Student: The target is a DUF5050 domain-containing protein from Bacillota: MEYGKVKNISFDKNILYIGDKNIVFEDEIFQVKIEDDKIYVLLDIKPKEKLTYDDCNNVFCYSGKGRKIWQIGVRPKGNPTVYTMINFDDKYLYANDFMGRRYYIDKNTGEIQGMMIAK

The starting binder is a nanobody, numbered sequentially: EVQLVESGGGLVQPGGSLRLSCAASGSISSFIGLAWYRQAPGKGRELVAGIDSRGRIAYADSVKGRFTISRDNAKNTLYLQMNSLRPEDTAVYYCAFHRPGSSGWDYESYWGQGTLVTVSS

The predicted pose of the binder on its target:
Amino acid sequence: MEYGKVKNISFDKNILYIGDKNIVFEDEIFQVKIEDDKIYVLLDIKPKEKLTYDDCNNVFCYSGKGRKIWQIGVRPKGNPTVYTMINFDDKYLYANDFMGRRYYIDKNTGEIQGMMIAK
Amino acid sequence: EVQLVESGGGLVQPGGSLRLSCAASGSISSFIGLAWYRQAPGKGRELVAGIDSRGRIAYADSVKGRFTISRDNAKNTLYLQMNSLRPEDTAVYYCAFHRPGSSGWDYESYWGQGTLVTVSS
Repeated sequence: MEYGKVKNISFDKNILYIGDKNIVFEDEIFQVKIEDDKIYVLLDIKPKEKLTYDDCNNVFCYSGKGRKIWQIGVRPKGNPTVYTMINFDDKYLYANDFMGRRYYIDKNTGEIQGMMIAK
Repeated sequence: EVQLVESGGGLVQPGGSLRLSCAASGSISSFIGLAWYRQAPGKGRELVAGIDSRGRIAYADSVKGRFTISRDNAKNTLYLQMNSLRPEDTAVYYCAFHRPGSSGWDYESYWGQGTLVTVSS
């Protein structure tokens, strides 16, 4: 057994299970991605007329012990909508919106590092 | 695969209106997101408006209250109603449709050829 490694991670609807801990979100979970001791969570935000701050910033990072590390940082020019996909490589977490924009995210802070439009 | 064709561009005076259409050669309901982008001469492409498969809508701040995005799935067509046009809206307007790629790593995107909108007195 390796210390610091995440174990027994699952989710059901709006609940994230980390070992014997439960984290309850206001929206259903769409994706969970695990990288060592980091658990990235993307919420599935329902359609609505007015999106809140939390709706537009629907990506979170939790530790393997169930502690919230960060919520994704605000976009430089405001948050017009929600994220719909996440992935990561060795450098960044990536978060996409439905308009074809892909944001590069600092894994430790959740802050936006850049953006590109899908080709 | 899917071909997108924009239409409805033209020359219009400030304060005027235009309706852009983006006709797809196949079903638009298979795409997760549909968007209008624009590109003025010498500038990069910028988002104008987007609508997703679940009806979520987003607008660039510069067009809010003046432009309306909509779609007709039966006609496989995306629309942009542009009212109260200004000279700074002059650009080539592109439609873009997005869906998850086969790897699930990124979105796969399809672009039209563009339609020119010129707002000048």

How does it sit?

Tutor: Its CDR2 lies against the target's Asp44–Pro47 loop and Phe98, framework residues help enclose target Met99, and CDR3 reaches target Thr84, Met85, Asn87, Asn96 and Arg102. All structures and outcomes here are computed, not measured. Mutations are always in the binder, and each mutant is compared with the template, the best design so far.

Student: Asp52 rests on target Phe98; Tyr107 hydrogen-bonds to target Thr84 and contacts Met85 and Asn96. How does p.Asp52Thr with p.Tyr107Val change binding?

Tutor: It sharply erodes predicted binding, and no reliable pose emerges. Valine lacks tyrosine's reach and hydroxyl, but either mutation could be responsible.

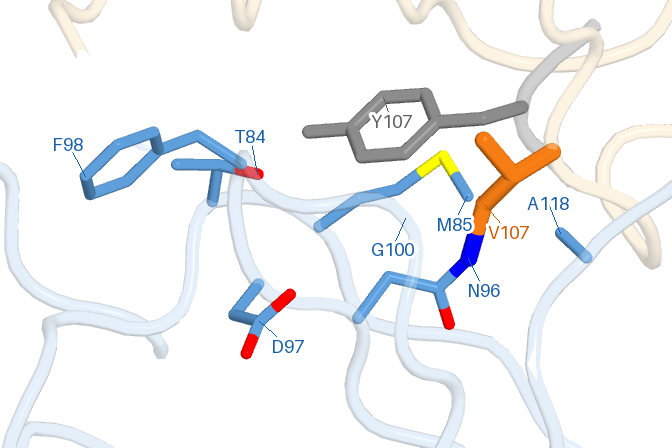
Position 107 in p.Tyr107Val near target Thr84, Met85 and Asn96, with the old side chain gray, the new orange and target residues blue. In every panel, a dashed line is a polar contact in that particular model; the discussion ignores those that don't recur across predictions.

Student: Ala58 touches target Met99, His98 hydrogen-bonds to that methionine's backbone, and Trp105 spreads across target Asn87, Phe88, Asp89, Tyr94 and Arg102. Would one anticipate a fall in predicted binding from p.Ala58Asn, p.His98Phe and p.Trp105Asn?

Tutor: No, better binding is predicted, and this becomes the template. Asn58 adds a hydrogen bond to target Asn79's backbone, binder Phe98 loses histidine's bond but reaches target Ala118, and Asn105 hydrogen-bonds to target Asn87. Amides plausibly suit these polar edges, though no mutation can be credited individually.

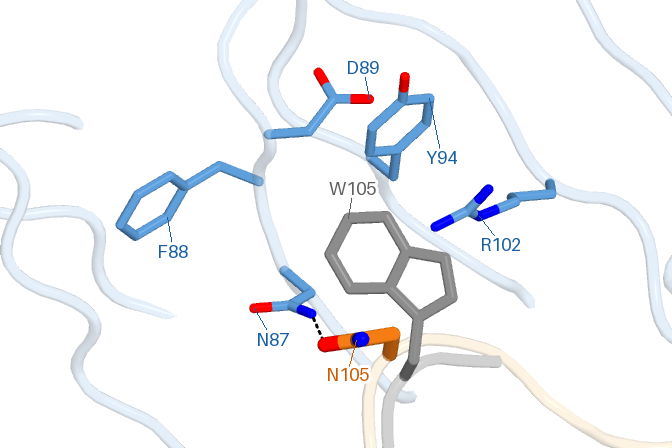
Mutation p.Trp105Asn beside target Asn87, Tyr94 and Arg102.

Student: Arg56 hydrogen-bonds to target Ile45's backbone and lies on Pro47, Val82 and Phe98. Asp106 bonds to target Asn96 and salt-bridges Arg102. Would you expect p.Arg56Asn with p.Asp106Tyr to destabilise the complex?

Tutor: Yes, the predicted destabilisation is large. Both replacements only graze the target, probably because asparagine is too short and tyrosine lacks the negative charge.

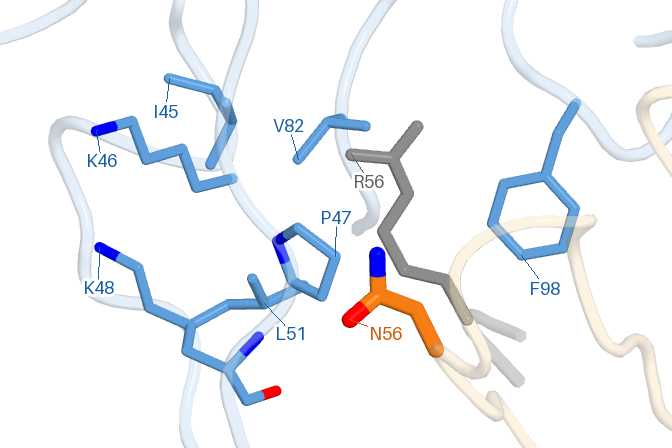
Mutation p.Arg56Asn near target Ile45, Pro47 and Phe98.

Student: Arg54 salt-bridges target Asp44, Gly104 skims target Met85, and Tyr107 bonds to target Thr84. Is binding preserved, improved or reduced following p.Arg54Tyr, p.Gly104Leu and p.Tyr107Ile?

Tutor: Greatly reduced, in the prediction. Tyr54 bonds to target Lys46 and Leu104's backbone to target Lys33, but these apparently cannot offset losing the salt bridge and the Thr84 bonds.

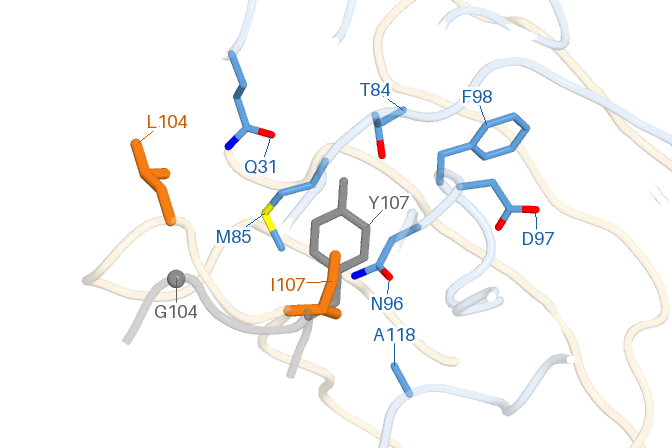
Mutations p.Tyr107Ile and p.Gly104Leu with target Gln31, Thr84 and Met85.

Student: Ser109 bonds to the backbone of target Ala118 and Lys119, and Arg56 holds the target's Ile45 loop. Does p.Arg56Asn with p.Ser109Tyr leave affinity intact?

Tutor: No, predicted affinity drops steeply and the pose shifts. Asn56 merely brushes target Lys48, while Tyr109 rests on target Gly100 and Ala118 without serine's bonds. Its bulk may displace the binder, compounding the loss of arginine.

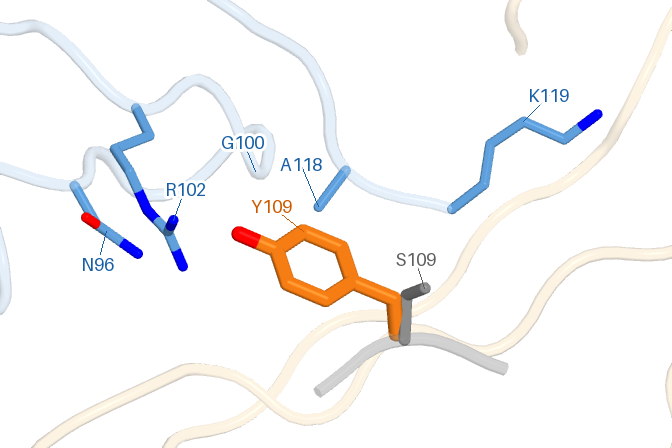
Mutation p.Ser109Tyr near target Gly100, Ala118 and Lys119.

Student: Gly101 has no lasting contact, and Ser109 holds that same target tail. Do p.Gly101Thr and p.Ser109Gly make the binder less sticky?

Tutor: No, it is predicted to be stickier and becomes the template. Thr101 makes no lasting contact either; Gly109 bonds backbone to backbone with target Lys119. Glycine may ease that approach, or threonine may steady the loop.

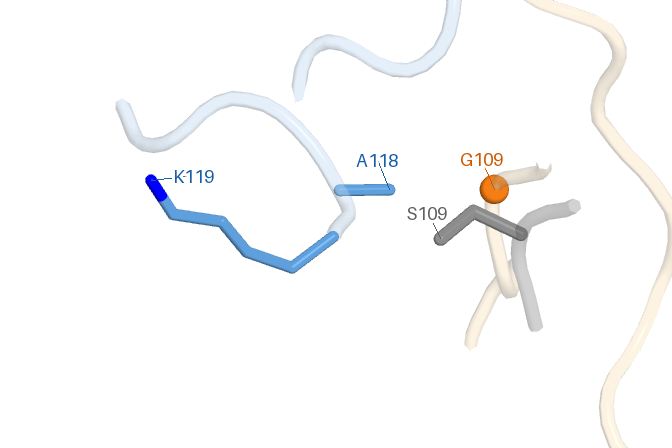
Mutation p.Ser109Gly beside target Ala118 and Lys119.

Student: Pro100 sits on target Met85, and Tyr107 bonds to target Thr84. What do p.Pro100Tyr and p.Tyr107Ile do to binding?

Tutor: They erode predicted binding. Tyr100 bonds to Thr84's backbone, but Ile107 loses its bond, and binder Asp106 lets go of target Asn96. CDR3 may be seated less well.

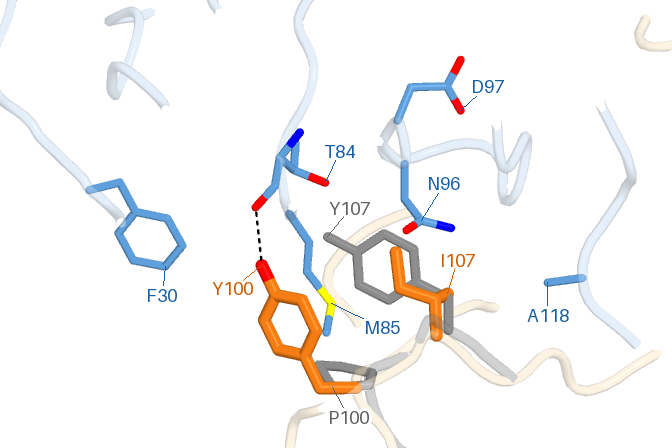
Mutations p.Tyr107Ile and p.Pro100Tyr near target Thr84, Met85 and Asn96.

Student: Ile32 only grazes target Phe98, while Tyr107 has its Thr84 bond. Would one anticipate poorer predicted binding from p.Ile32Val with p.Tyr107Ile?

Tutor: Yes, binding is predicted to weaken. Val32 still grazes, and Ile107 keeps its packing on target Met85 and Asn96. The missing hydroxyl is the likelier cause, and Asp106's bond to target Asn96 disappears too.

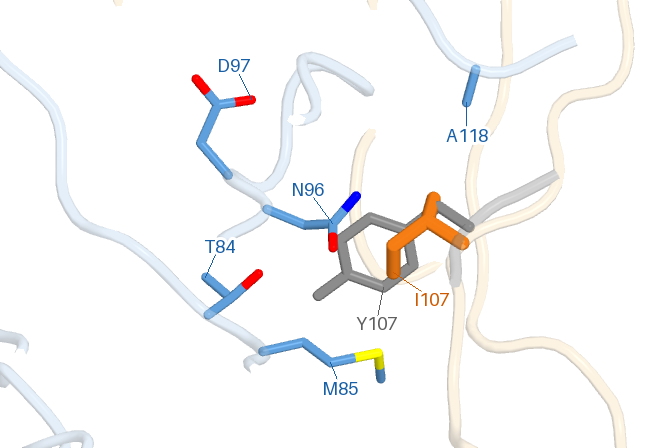
Mutation p.Tyr107Ile with target Thr84, Met85 and Asn96.

Student: Binder Phe98 covers target Met99, Gly100 and Ala118, and Gly104 skims target Met85. Should p.Phe98Trp with p.Gly104Phe destabilise the complex?

Tutor: Yes, it is predicted to be destabilised. Trp98 adds a bond to target Met99's backbone and Phe104 reaches target Phe30, though binder Trp111 loses its bond to target Ala118. The added contacts leave the decline largely unexplained.

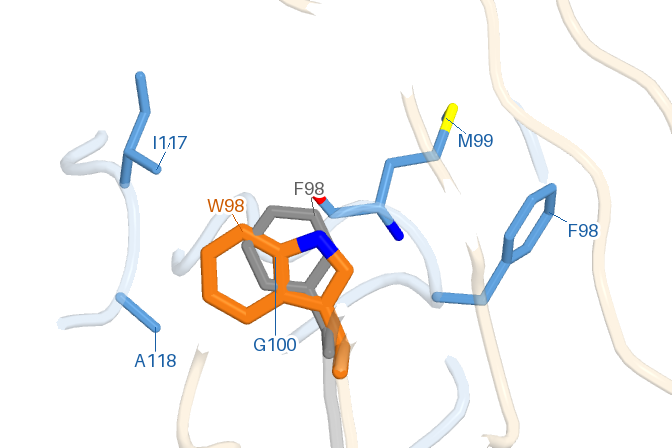
Mutation p.Phe98Trp near target Met99, Ile117 and Ala118.

Student: Ser30 has no steady partner, Tyr107 bonds to target Thr84, and Gly109 to target Lys119. Is binding preserved, improved or reduced with p.Ser30Gly, p.Tyr107Ile and p.Gly109Ser?

Tutor: Reduced, the models say. Gly30 stays free and Ser109 regains its bonds to the target tail, but Ile107 cannot bond to Thr84, which again may matter most.

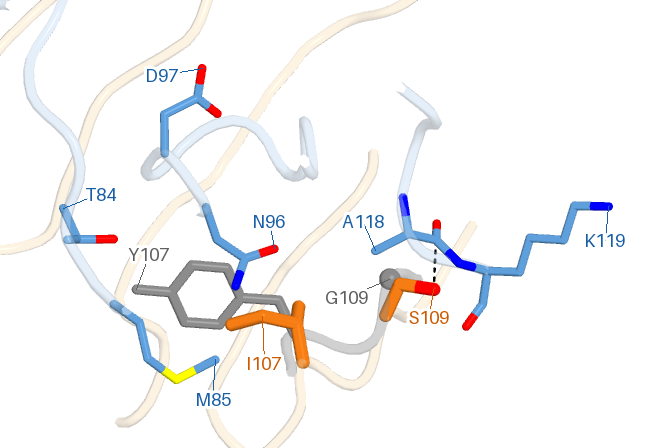
Mutations p.Tyr107Ile and p.Gly109Ser with target Thr84, Ala118 and Lys119.

Student: Tyr59 bonds through its backbone to target Asn79, and Tyr107 through its side chain to target Thr84. Does affinity survive p.Tyr59Phe with p.Tyr107Ile intact?

Tutor: No, predicted affinity drops. Phe59 keeps the backbone bond, which needs no hydroxyl, whereas Ile107 loses its bond. That points to position 107 without isolating it.

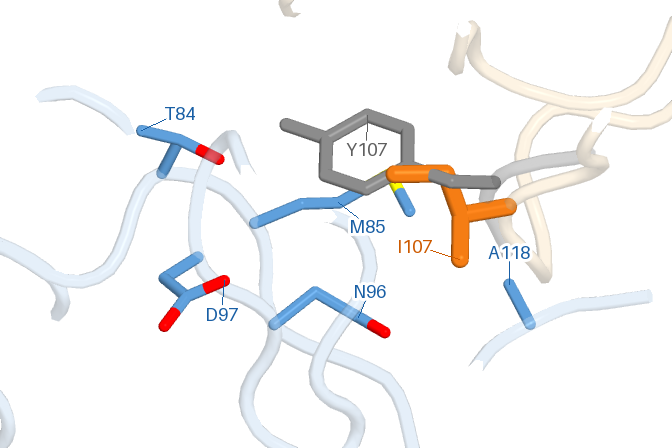
Mutation p.Tyr107Ile beside target Thr84, Asn96 and Ala118.

Student: Leu34 brushes target Phe98, Tyr59 bonds to target Asn79, and Pro100 sits on target Met85. Is the binder less sticky with p.Leu34Val, p.Tyr59Arg and p.Pro100Phe?

Tutor: Yes, less sticky by prediction. Val34 and Arg59 keep those contacts and Phe100 adds target Phe30, but Asp106 loses its bond to target Asn96, as it did alongside Tyr100. Proline's rigidity may help position CDR3.

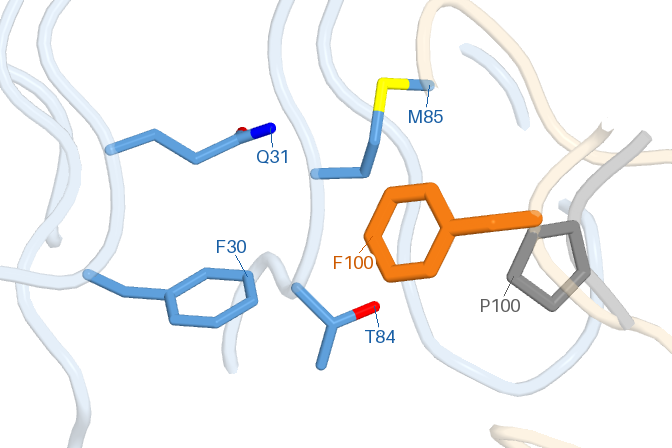
Mutation p.Pro100Phe near target Phe30 and Met85.

Student: Arg54 pairs with target Asp44, Arg56 bonds to target Ile45, and Asn58 to the backbone of target Asn79 and Pro80. How do p.Arg54Trp, p.Arg56Leu and p.Asn58Ile change binding?

Tutor: They erode modelled binding. Trp54 lies on target Pro47 and Phe98, Leu56 on Leu51, and Ile58 on Met99. All those polar links vanish, and hydrophobic contact apparently cannot replace them.

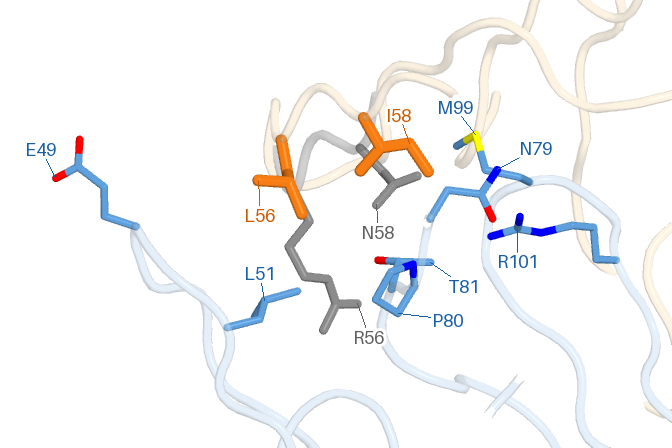
Mutations p.Asn58Ile and p.Arg56Leu with target Leu51, Asn79 and Met99.

Student: Ile32 grazes target Phe98, and Arg54 touches target Pro47 besides pairing with Asp44. Would one anticipate a drop in predicted binding from p.Ile32Val with p.Arg54Tyr?

Tutor: No, comparable binding is predicted, and the template stays. Val32 still grazes; Tyr54 keeps Pro47 but loses the salt bridge. That bridge seems dispensable, which shifts suspicion onto the mutations that accompanied these two earlier.

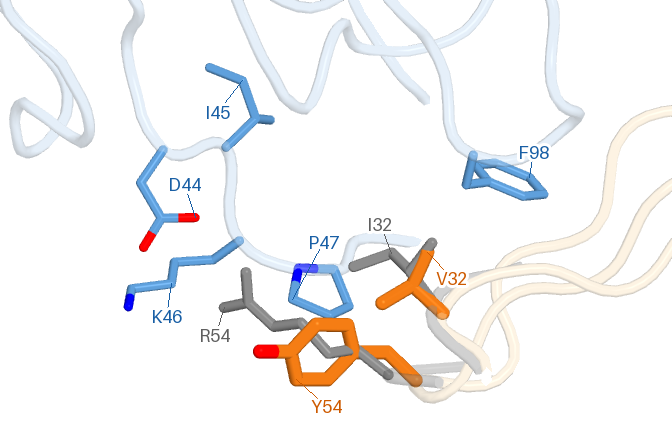
Mutations p.Arg54Tyr and p.Ile32Val near target Asp44, Pro47 and Phe98.

Student: Gly33 lies just against target Phe98, and the binder's own Phe98 covers target Met99. Would you expect p.Gly33Leu with p.Phe98Trp to destabilise the complex?

Tutor: Yes, severely, with no dependable pose predicted. Trp98 allowed a pose before, so leucine may be crowding a space that fits only glycine.

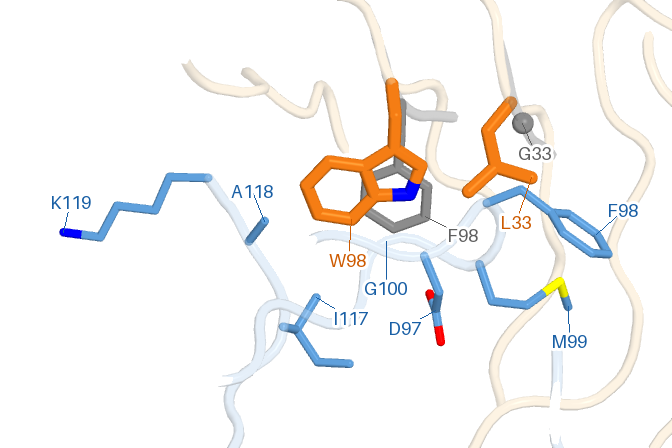
Mutations p.Phe98Trp and p.Gly33Leu with target Phe98 and Met99.

Student: Gly33 borders target Phe98, while binder Ala35 and Phe98 touch target Met99. Is binding preserved, improved or reduced after p.Gly33His, p.Ala35Val and p.Phe98Asn?

Tutor: Predicted binding is greatly reduced, and the placement is uncertain. Crowding at 33 or 35, or losing the ring at 98, could each contribute.

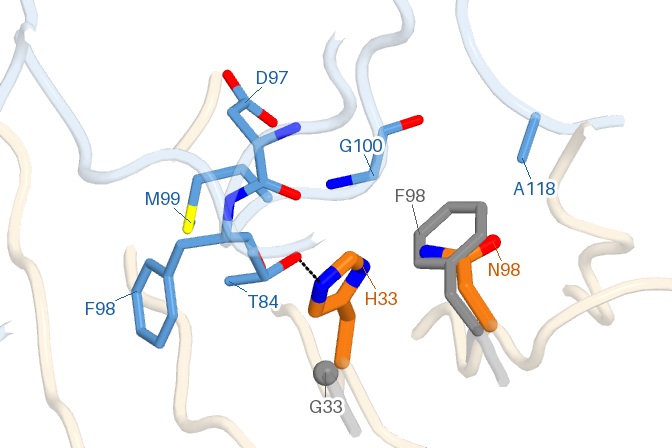
Mutations p.Gly33His and p.Phe98Asn near target Phe98, Met99 and Gly100.

Student: Gly33 skims target Phe98, and Tyr107 spans target Thr84, Met85 and Asn96. Do p.Gly33Asn and p.Tyr107Ser leave affinity intact?

Tutor: No, expected affinity falls steeply, without a credible pose. Serine's hydroxyl probably cannot reach Thr84, and every mutant that enlarges Gly33 loses its pose, though always with other mutations present.

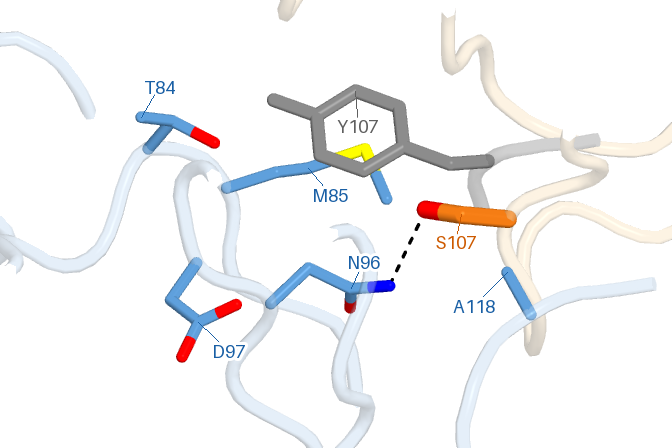
Mutation p.Tyr107Ser with target Thr84, Met85 and Asn96.

Student: Gly50 brushes target Phe98 and Met99, Asn105 contacts target Asn87 and Arg102, and Gly109 bonds to target Lys119. Do p.Gly50Ser, p.Asn105Glu and p.Gly109Ser make the binder less sticky?

Tutor: Yes, far less, as modelled. Ser50 presses on Phe98 and Met99, Glu105 keeps asparagine's contacts, and Ser109 bonds to target Ala118 instead. Binder Ala35 loses Met99, perhaps through crowding, but the contacts hardly explain so large a drop.

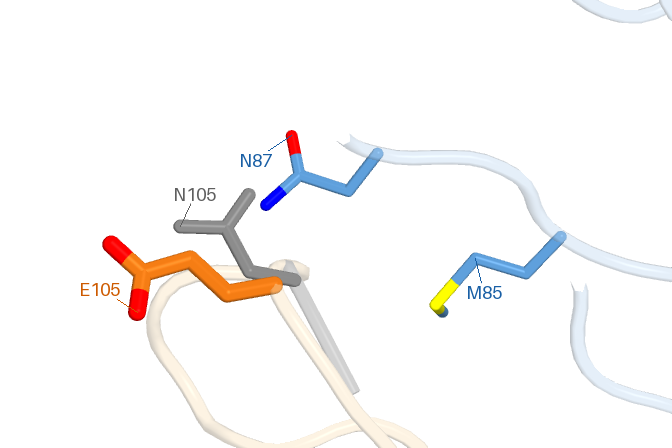
Mutation p.Asn105Glu beside target Met85 and Asn87.

Student: Which design is best overall?

Tutor: The one carrying p.Ala58Asn, p.His98Phe, p.Gly101Thr, p.Trp105Asn and p.Ser109Gly. It has a confidently modelled interface and is predicted to bind far better than the start: EVQLVESGGGLVQPGGSLRLSCAASGSISSFIGLAWYRQAPGKGRELVAGIDSRGRINYADSVKGRFTISRDNAKNTLYLQMNSLRPEDTAVYYCAFFRPTSSGNDYEGYWGQGTLVTVSS

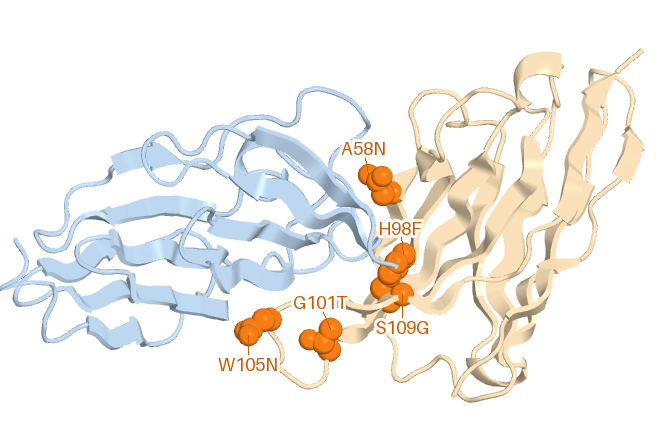
The final complex, with the target pale blue, the binder pale orange and side chains differing from the start as orange spheres.

Student: What does this target want from a binder?

Tutor: The predictions favor a snug fit around target Phe98 and Met99, using the binder's Ala35, Tyr37, Leu47 and Phe98, with glycine at 33 and 50. Around that core they favor polar partners of suitable reach: Arg56 for the backbone of target Ile45, Asn58 for the target's Asn79 loop, Asp106 for target Asn96 and Arg102, and Tyr107 for target Thr84. They also favor proline at 100, asparagine at 105 and glycine at 109, while 32 and 54 appear more tolerant.

They disfavor enlarging Gly33, shortening Arg56 or Tyr107, and adding bulk at 100, 104 or 109, even when it brings new contacts. Because the mutations always come in groups, each of these preferences is an inference.